# Designing a nanobody against Paenibacillus Hfq

This site on Hfq, an RNA-binding protein from Paenibacillus, sets hydrophobic strand residues beside acidic and basic side chains. A binder has to cover the oily surface while accommodating both kinds of charge. Every structure and binding outcome below is computed, not measured.

Target sequence: MAPTKAELIQDRRLNTLRKNRAICTIIIMNGARIKGTIDAFDKFVVLIRESKSKQYLIYKHAISTIVTDTAVEFDS

Starting nanobody: QVQLQESGGGLVQAGGSLRLSCAASGTSIRFKIMGWYRQAPGKEREFVATIFIVGNTDYADSVKGRFTISRDNAKNTVYLQMNSLKPEDTAVYYCAVSEFGYGRSEEDFDYWGQGTQVTVSS

This is the structural model for those sequences.
Amino acid sequence: MAPTKAELIQDRRLNTLRKNRAICTIIIMNGARIKGTIDAFDKFVVLIRESKSKQYLIYKHAISTIVTDTAVEFDS
Amino acid sequence: QVQLQESGGGLVQAGGSLRLSCAASGTSIRFKIMGWYRQAPGKEREFVATIFIVGNTDYADSVKGRFTISRDNAKNTVYLQMNSLKPEDTAVYYCAVSEFGYGRSEEDFDYWGQGTQVTVSS
Repeated sequence: MAPTKAELIQDRRLNTLRKNRAICTIIIMNGARIKGTIDAFDKFVVLIRESKSKQYLIYKHAISTIVTDTAVEFDS
Repeated sequence: QVQLQESGGGLVQAGGSLRLSCAASGTSIRFKIMGWYRQAPGKEREFVATIFIVGNTDYADSVKGRFTISRDNAKNTVYLQMNSLKPEDTAVYYCAVSEFGYGRSEEDFDYWGQGTQVTVSS
């Protein structure tokens, strides 16, 4: 199944964060906050790294918000 | 350096089965998106299947119900089980790997194998 236009835009934002190793905060639906850099992502999950020894696998459907400290430019 | 090596191709009669393997080296496939593409002579390379980080899969309409992608992270290998093969499935099959994306576009994949020939006779 092909992704929607909105999903493609969201993936460009995620890939920009990943490529730039930008620090971001992922806020889960239950309010938990996970701060780190994005190692990988696909259609279903995001891998965010808090430290060399700690990585979270977060299902996209559980994500409320992704916060960055600076505006992320899209890479076309 | 990342390398992908496909194997398991060959000649098979229509209705038969083949299992392709793709062994990775230079990276772990754990937490990677893995895909299979194929290219018939004179045609563009086309999407066949993707397996996502936690095991969800996606297939081209032409192979749904006949092909199954799977992975064995301990062996660092991805597989394509191809059943009920048709002459139209004749192609070179390529394995690919990526850290990101939806797995349906060639642009989503960073590294590609050399390919393995599958020939389905009528």

Numbering is sequential along each chain and follows no antibody scheme. All substitutions are in the binder, and each round modifies the template, meaning the best design so far.

## Round 1: V54W and Y102W

Binder Val54, in CDR2, touches target Val45, Leu57 and Tyr59, while Tyr102, in CDR3, lies against target Pro3, Glu7, Asp11 and Lys43. By the model's reckoning, the double tryptophan variant binds about as well as the template, which stays.

Trp54 loses target Val45 but hydrogen-bonds to Tyr59, and Trp102 hydrogen-bonds to target Asp11. Both large rings apparently fit, without net benefit.

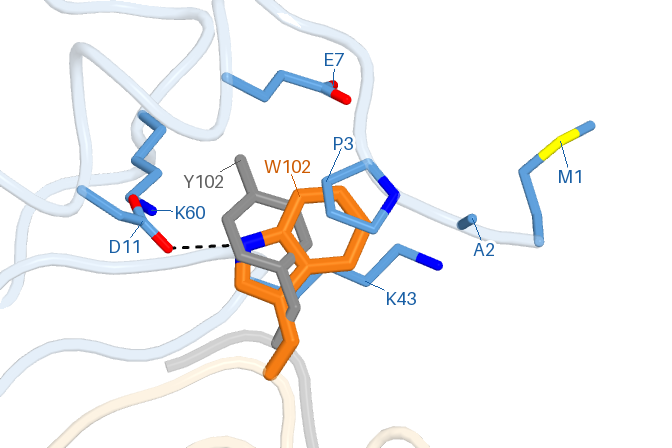
Y102W near target Pro3, Glu7, Asp11 and Lys43, with the old side chain gray, the new one orange and target residues blue. The close-ups each come from a single predicted structure, whose polar contacts are dashed; the text goes by what most predictions agree on, which may be fewer bonds.

## Round 2: Y102R

Binder Tyr102 touches target Asp11 but cannot offer it a positive charge. With Y102R, predicted binding goes up, and this becomes the template.

Arg102 forms a salt bridge with target Asp11 and still rests on Pro3 and Lys43. That pairing probably outweighs the nearby positive charges of target Lys43 and Lys60.

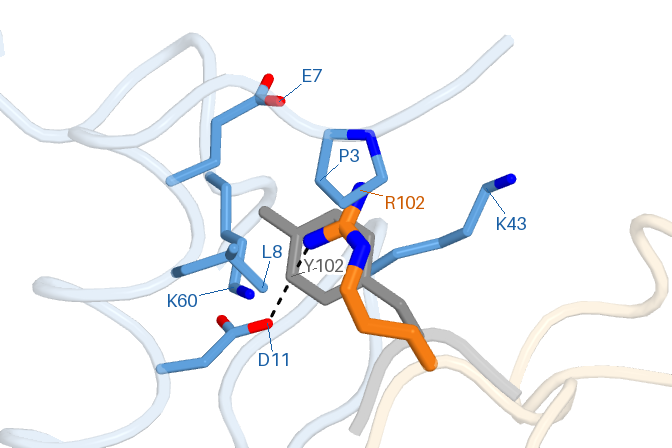
Y102R with target Pro3, Asp11, Lys43 and Lys60.

## Round 3: F52R and F100L

Binder Phe52, in CDR2, covers the target loop of Asp42, Lys43 and Phe44, and Phe100, in CDR3, meets target Asn15, Arg18 and Phe41. The pair sharply reduces predicted binding and is dropped.

The model finds no reliable pose to inspect. Arginine may sit poorly beside target Lys43 and Phe44, but neither substitution can be blamed alone.

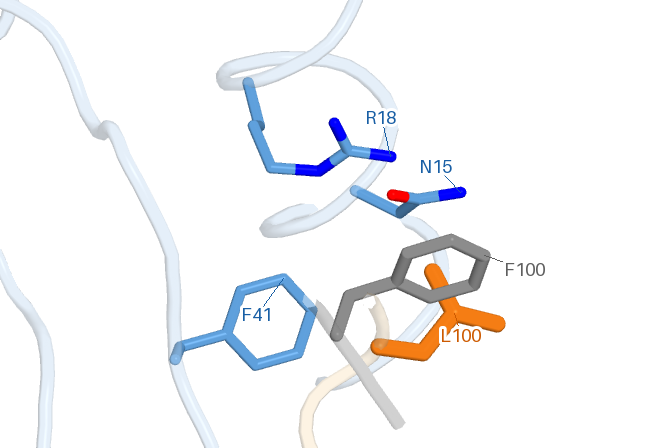
F100L with target Asn15, Arg18 and Phe41.

## Round 4: F31M and G101Y

Binder Phe31, in CDR1, touches target Leu47, and Gly101 makes a backbone hydrogen bond with target Phe41. In the prediction, these changes seem to hurt badly, so the template stands.

Met31 reaches target Leu47 and Leu57. Tyr101 keeps the backbone bond and leans on target Asp42 and Lys43, but binder Arg102 loses its salt bridge and its Pro3 contact. The added ring may displace its neighbour.

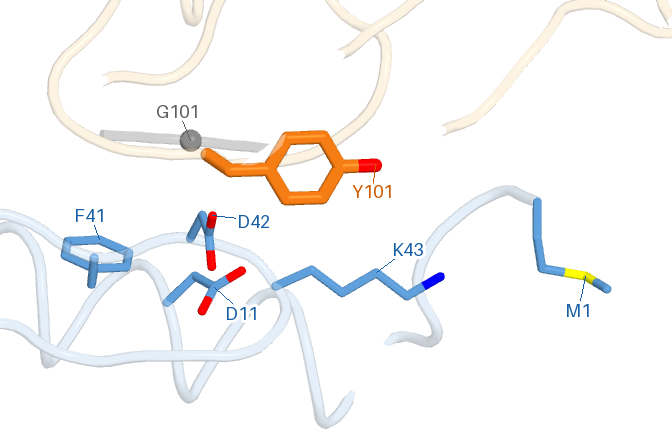
G101Y with target Asp11, Phe41, Asp42 and Lys43.

## Round 5: I53V

Binder Ile53, in CDR2, nestles against target Phe41, Asp42, Val45 and Leu47, with a backbone hydrogen bond to Asp42. The model makes I53V a much weaker binder, and isoleucine stays.

Valine keeps the hydrogen bond but no longer reaches target Phe41 or Leu47. Removing a single carbon probably leaves this hydrophobic patch underfilled.

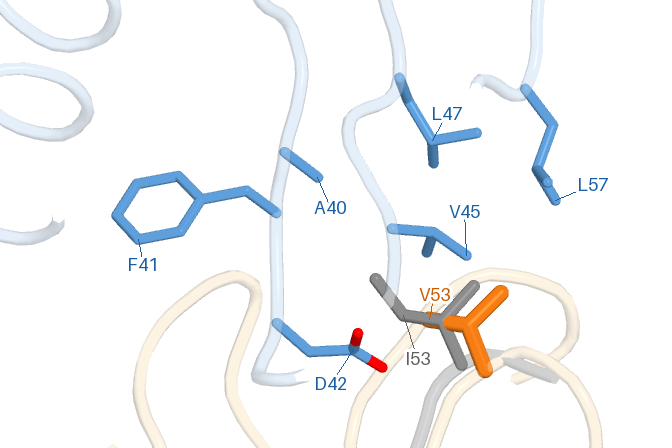
I53V with target Phe41, Asp42, Val45 and Leu47.

## Round 6: I53V and N56S

Here the shortening of binder Ile53 is paired with a change at Asn56, a CDR2 residue touching target Phe44. Predicted binding falls steeply, and the template is unchanged.

Ser56 still touches target Phe44, and Val53 shows the same gaps as before. The valine could account for the loss, so little is learned about serine.

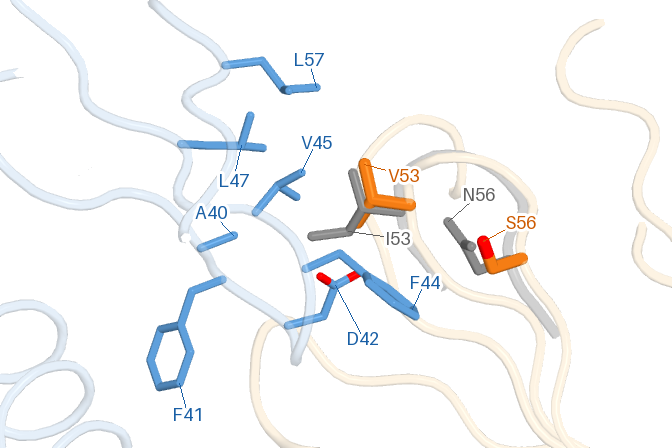
I53V and N56S with target Phe41, Phe44, Val45 and Leu47.

## Round 7: F52L and F100G

Binder Phe52 lies on the target's Asp42 to Phe44 loop, and Phe100 on target Asn15, Arg18 and Phe41. Replacing both rings improves computed binding, and both substitutions enter the template.

Leu52 retains target Asp42 and Phe44, while Gly100 makes hardly any contact. The contacts do not explain the gain. Glycine may let CDR3 settle more comfortably, though its effect is not separated from the leucine's.

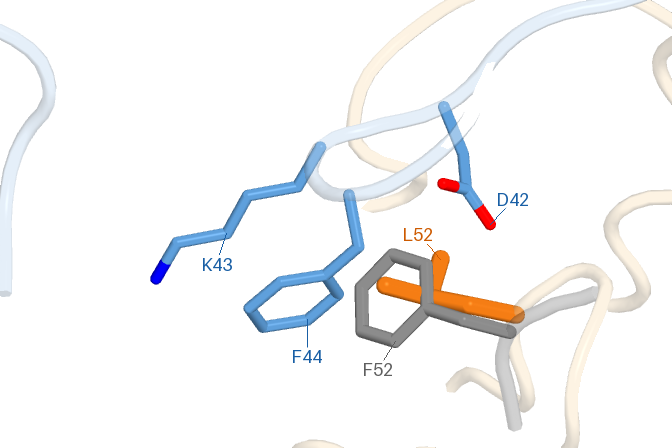
F52L with target Asp42, Lys43 and Phe44.

## Round 8: V54T and R102K

Binder Val54 now touches only target Leu57, while Arg102 bridges to target Asp11 and rests on Pro3 and Lys43. These changes appear very damaging to predicted binding and are set aside.

Thr54 meets target Val45 and Tyr59 and makes a backbone hydrogen bond to Asp42, but binder Ile53 loses target Leu47. Lys102 keeps only the salt bridge. Lost packing in either place could contribute.

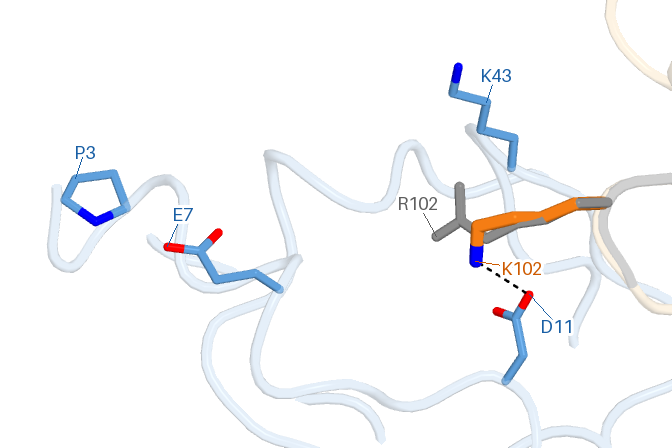
R102K with target Pro3, Asp11 and Lys43.

## Round 9: I53W and D110S

In this template, binder Ile53 touches target Ala40 as well as its earlier partners, and Asp110, in CDR3, only grazes target Arg18. The variant is modelled as a far weaker binder and is not kept.

No dependable pose emerges. Since Asp110 is peripheral, overcrowding by tryptophan is the likelier cause, though it is not isolated.

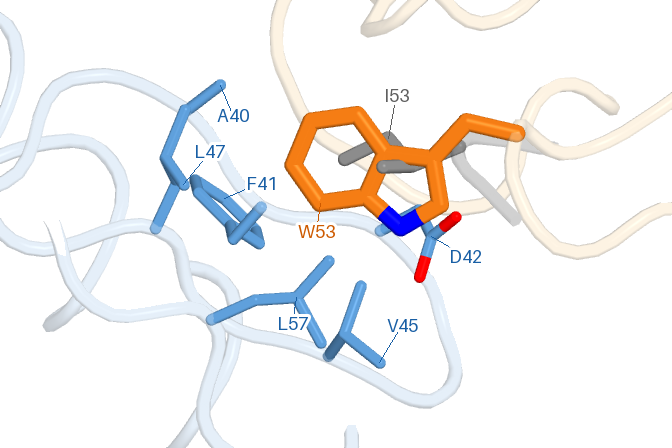
I53W with target Ala40, Phe41, Val45 and Leu47.

## Round 10: R102K

Binder Arg102 combines a salt bridge to target Asp11 with packing on Pro3 and Lys43. With R102K alone, predicted binding drops a long way, so arginine remains.

Lysine preserves the bridge and loses the packing. Charge is apparently not enough, and arginine's broad guanidinium group probably matters too. This substitution could explain round 8 by itself.

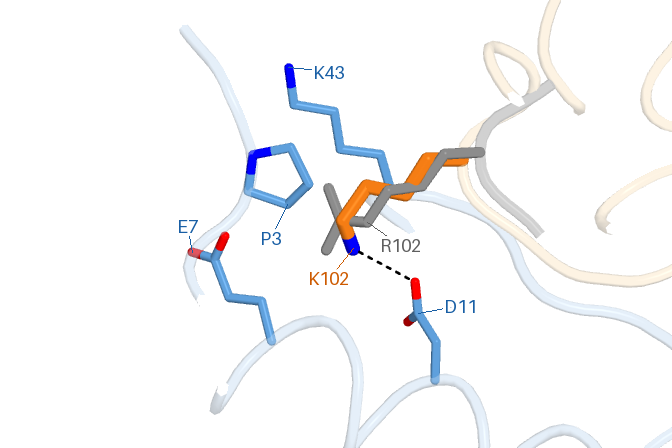
R102K alongside target Pro3, Glu7, Asp11 and Lys43.

## Round 11: R102W

Binder Arg102, spanning target Pro3, Asp11 and Lys43, now gives way to an uncharged ring. This does essentially nothing to computed binding, and the template stays.

Trp102 covers target Pro3, Glu7 and Lys43 and hydrogen-bonds to Asp11. A broad side chain with a hydrogen-bond donor can apparently stand in for the charged one.

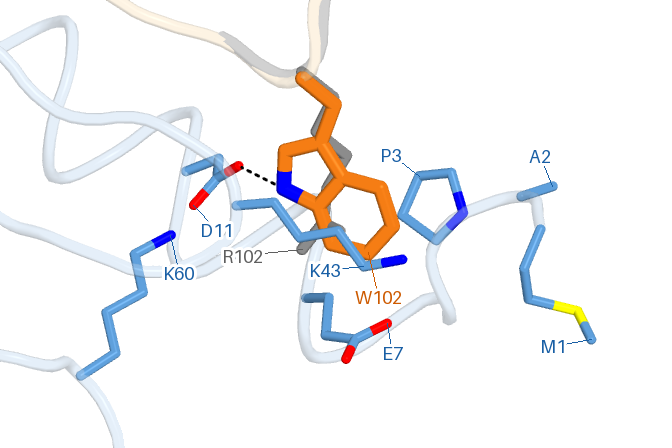
R102W with target Pro3, Glu7, Asp11 and Lys43.

## Round 12: V54L

Binder Val54 touches Leu57 on a target strand. V54L seems to make no real difference to predicted binding, and valine is retained.

Leucine adds target Val45 and Tyr59, while binder Phe31 loses its own contact with Leu57. The changes may offset each other, or this position may simply be tolerant.

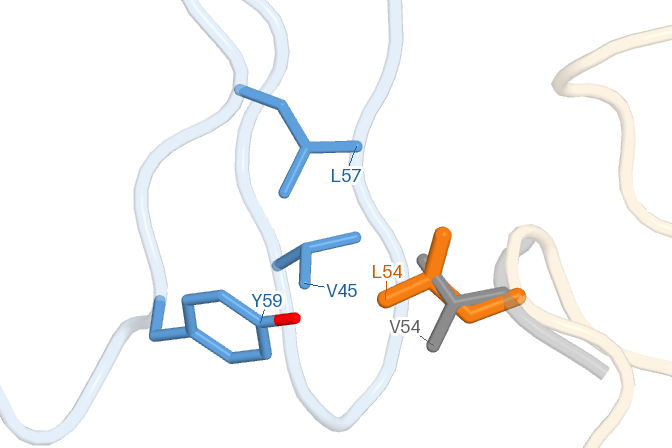
V54L with target Val45, Leu57 and Tyr59.

## Round 13: I53P

Binder Ile53 offers the target both hydrophobic packing and a backbone hydrogen bond to Asp42. By the model's estimate, I53P binds far more weakly, and it is discarded.

The complex cannot be placed with confidence. Proline lacks a backbone NH and restricts the loop, so it could disrupt both interactions.

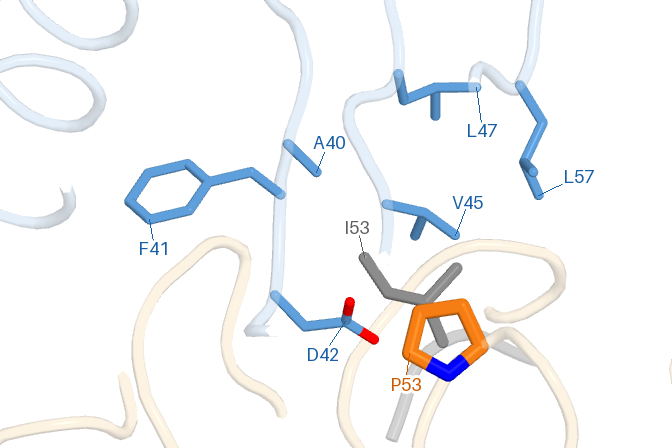
I53P with target Phe41, Asp42, Val45 and Leu47.

## Round 14: I53V and E99R

Binder Ile53 fills the patch by target Phe41, and Glu99, in CDR3, has a salt bridge to target Arg18 and a backbone bond to Phe41. With both substitutions, predicted binding goes down, leaving the template in place.

Val53 again loses reach. Arg99 brings a like charge close to target Arg18, but keeps the Phe41 bond and adds one to the Asp39 backbone. Because valine was costly alone, arginine's own effect is unclear.

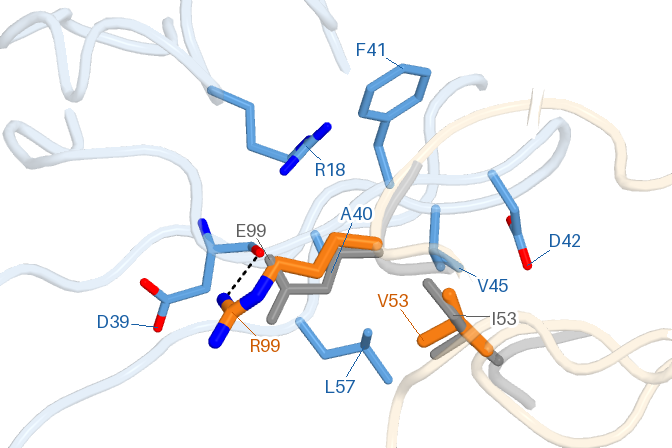
I53V and E99R with target Arg18, Asp39, Phe41 and Val45.

## Round 15: G100E

Binder Gly100 scarcely contacts target Asn15, Arg18 and Phe41. G100E reduces computed binding, so glycine stays.

Glutamate touches all three but forms no salt bridge with target Arg18. It may pay for shedding water, or for lost backbone freedom, without enough in return.

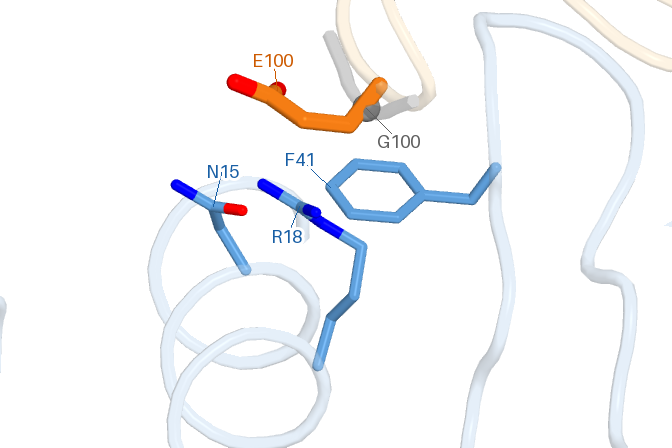
G100E with target Asn15, Arg18 and Phe41.

## Round 16: I53L and G100T

Binder Ile53 extends across the target from Ala40 to Leu47, while Gly100 sits almost clear of it. The pair looks very harmful to predicted binding and is not adopted.

Leu53 misses target Leu47, and Thr100 meets target Arg18 and Phe41 as binder Glu99 loses its packing on Arg18. Altered branching at 53 or crowding at 100 could be responsible.

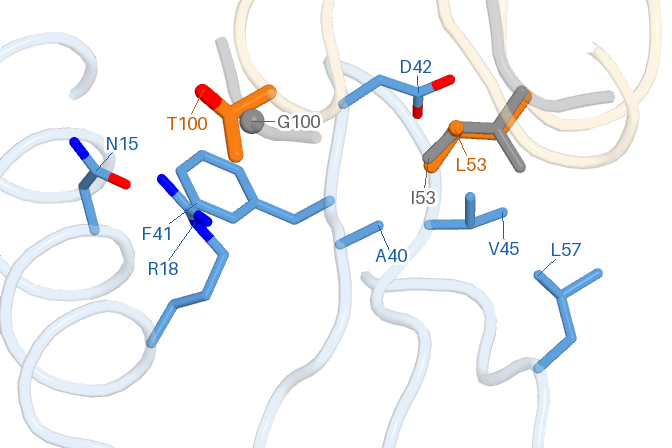
I53L and G100T with target Arg18, Ala40, Phe41 and Val45.

## Round 17: F31R and E99T

Binder Phe31 rests on target Leu47 and Leu57, and Glu99 pairs with target Arg18. The model rates this variant a stronger binder, making it the template.

Arg31 keeps target Leu47 and hydrogen-bonds to Gln55. Thr99 trades the salt bridge for a hydrogen bond to target Arg18 and preserves the Phe41 backbone bond. Either new hydrogen bond may help, and the salt bridge appears dispensable.

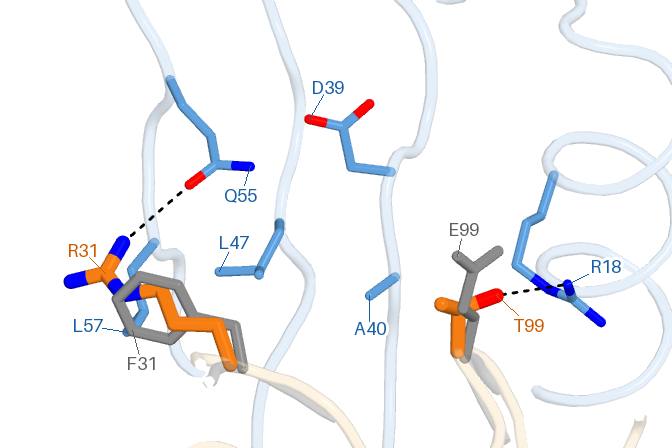
E99T and F31R with target Arg18, Ala40, Leu47 and Gln55.

## Round 18: N56D and R102Y

Binder Asn56 touches target Phe44, and Arg102 bridges to target Asp11. Making these substitutions lowers predicted binding, so neither is carried forward.

Asp56 still meets target Phe44, while Tyr102 packs broadly and hydrogen-bonds to Asp11. The decline fits arginine's advantage over tyrosine in round 2, though the aspartate may contribute.

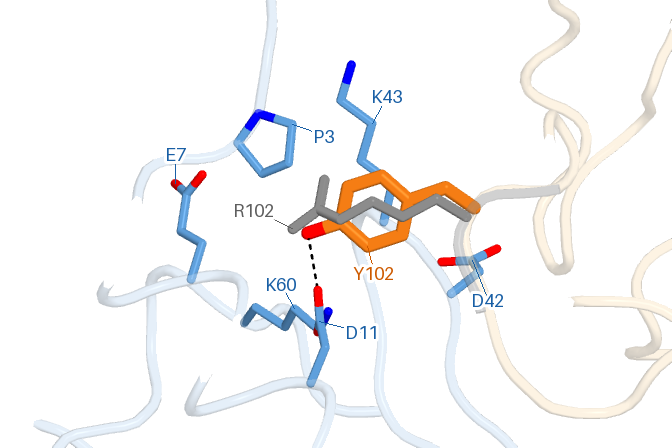
R102Y with target Pro3, Asp11, Asp42 and Lys43.

## Round 19: N56D and G101D

Binder Asn56 lies against target Phe44, and Gly101 bonds to the backbone of target Phe41. The double aspartate variant greatly reduces computed binding, and the template stands.

Both interactions survive, but Asp101 places a negative charge near target Asp11. Repulsion is a plausible cause, although Asp56 is never tested alone.

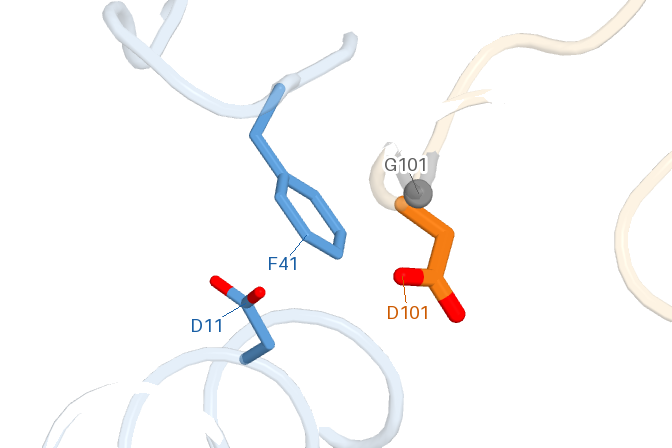
G101D with target Asp11 and Phe41.

## The best design

The round 17 design carries F31R, F52L, E99T, F100G and Y102R. It is predicted to bind far better than the starting nanobody, with a confidently modelled interface.

Final sequence: QVQLQESGGGLVQAGGSLRLSCAASGTSIRRKIMGWYRQAPGKEREFVATILIVGNTDYADSVKGRFTISRDNAKNTVYLQMNSLKPEDTAVYYCAVSTGGRGRSEEDFDYWGQGTQVTVSS

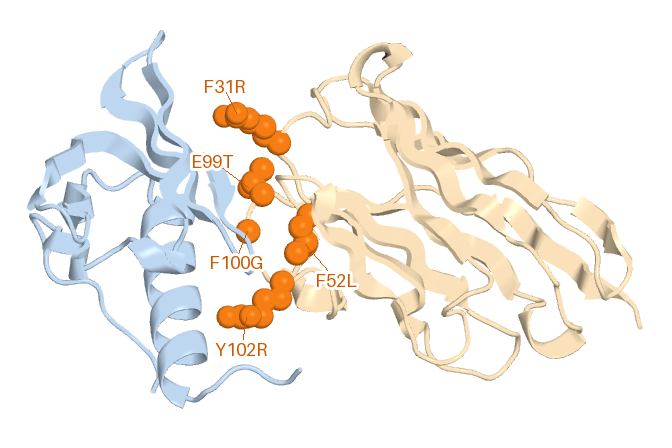
The final complex, with the target pale blue, the binder pale orange and side chains that differ from the start as orange spheres.

## What this target wants

The predictions favor a binder anchored along target residues 40 to 45, with backbone hydrogen bonds from binder 99 and 101 to Phe41 and from binder 53 to Asp42. They favor isoleucine at 53, where every variant with a replacement fares worse. Its contact with target Phe41 may matter more than that with Leu47, which it lacks in the final model.

At binder 102, they favor a broad side chain that bonds to target Asp11 while covering Pro3 and Lys43. Arginine does this and tryptophan is comparable, but lysine should be avoided.

Glycine is preferred at binder 100 and looks safest at 101, where bulk or negative charge appears only in much poorer pairs. Position 54 tolerates larger hydrophobic residues without predicted gain. Leu52, Arg31 and Thr99 are favored only as members of pairs, offering hydrophobic cover for target Phe44 and hydrogen bonds to target Gln55 and Arg18. Extra contacts alone are a poor guide to predicted binding here.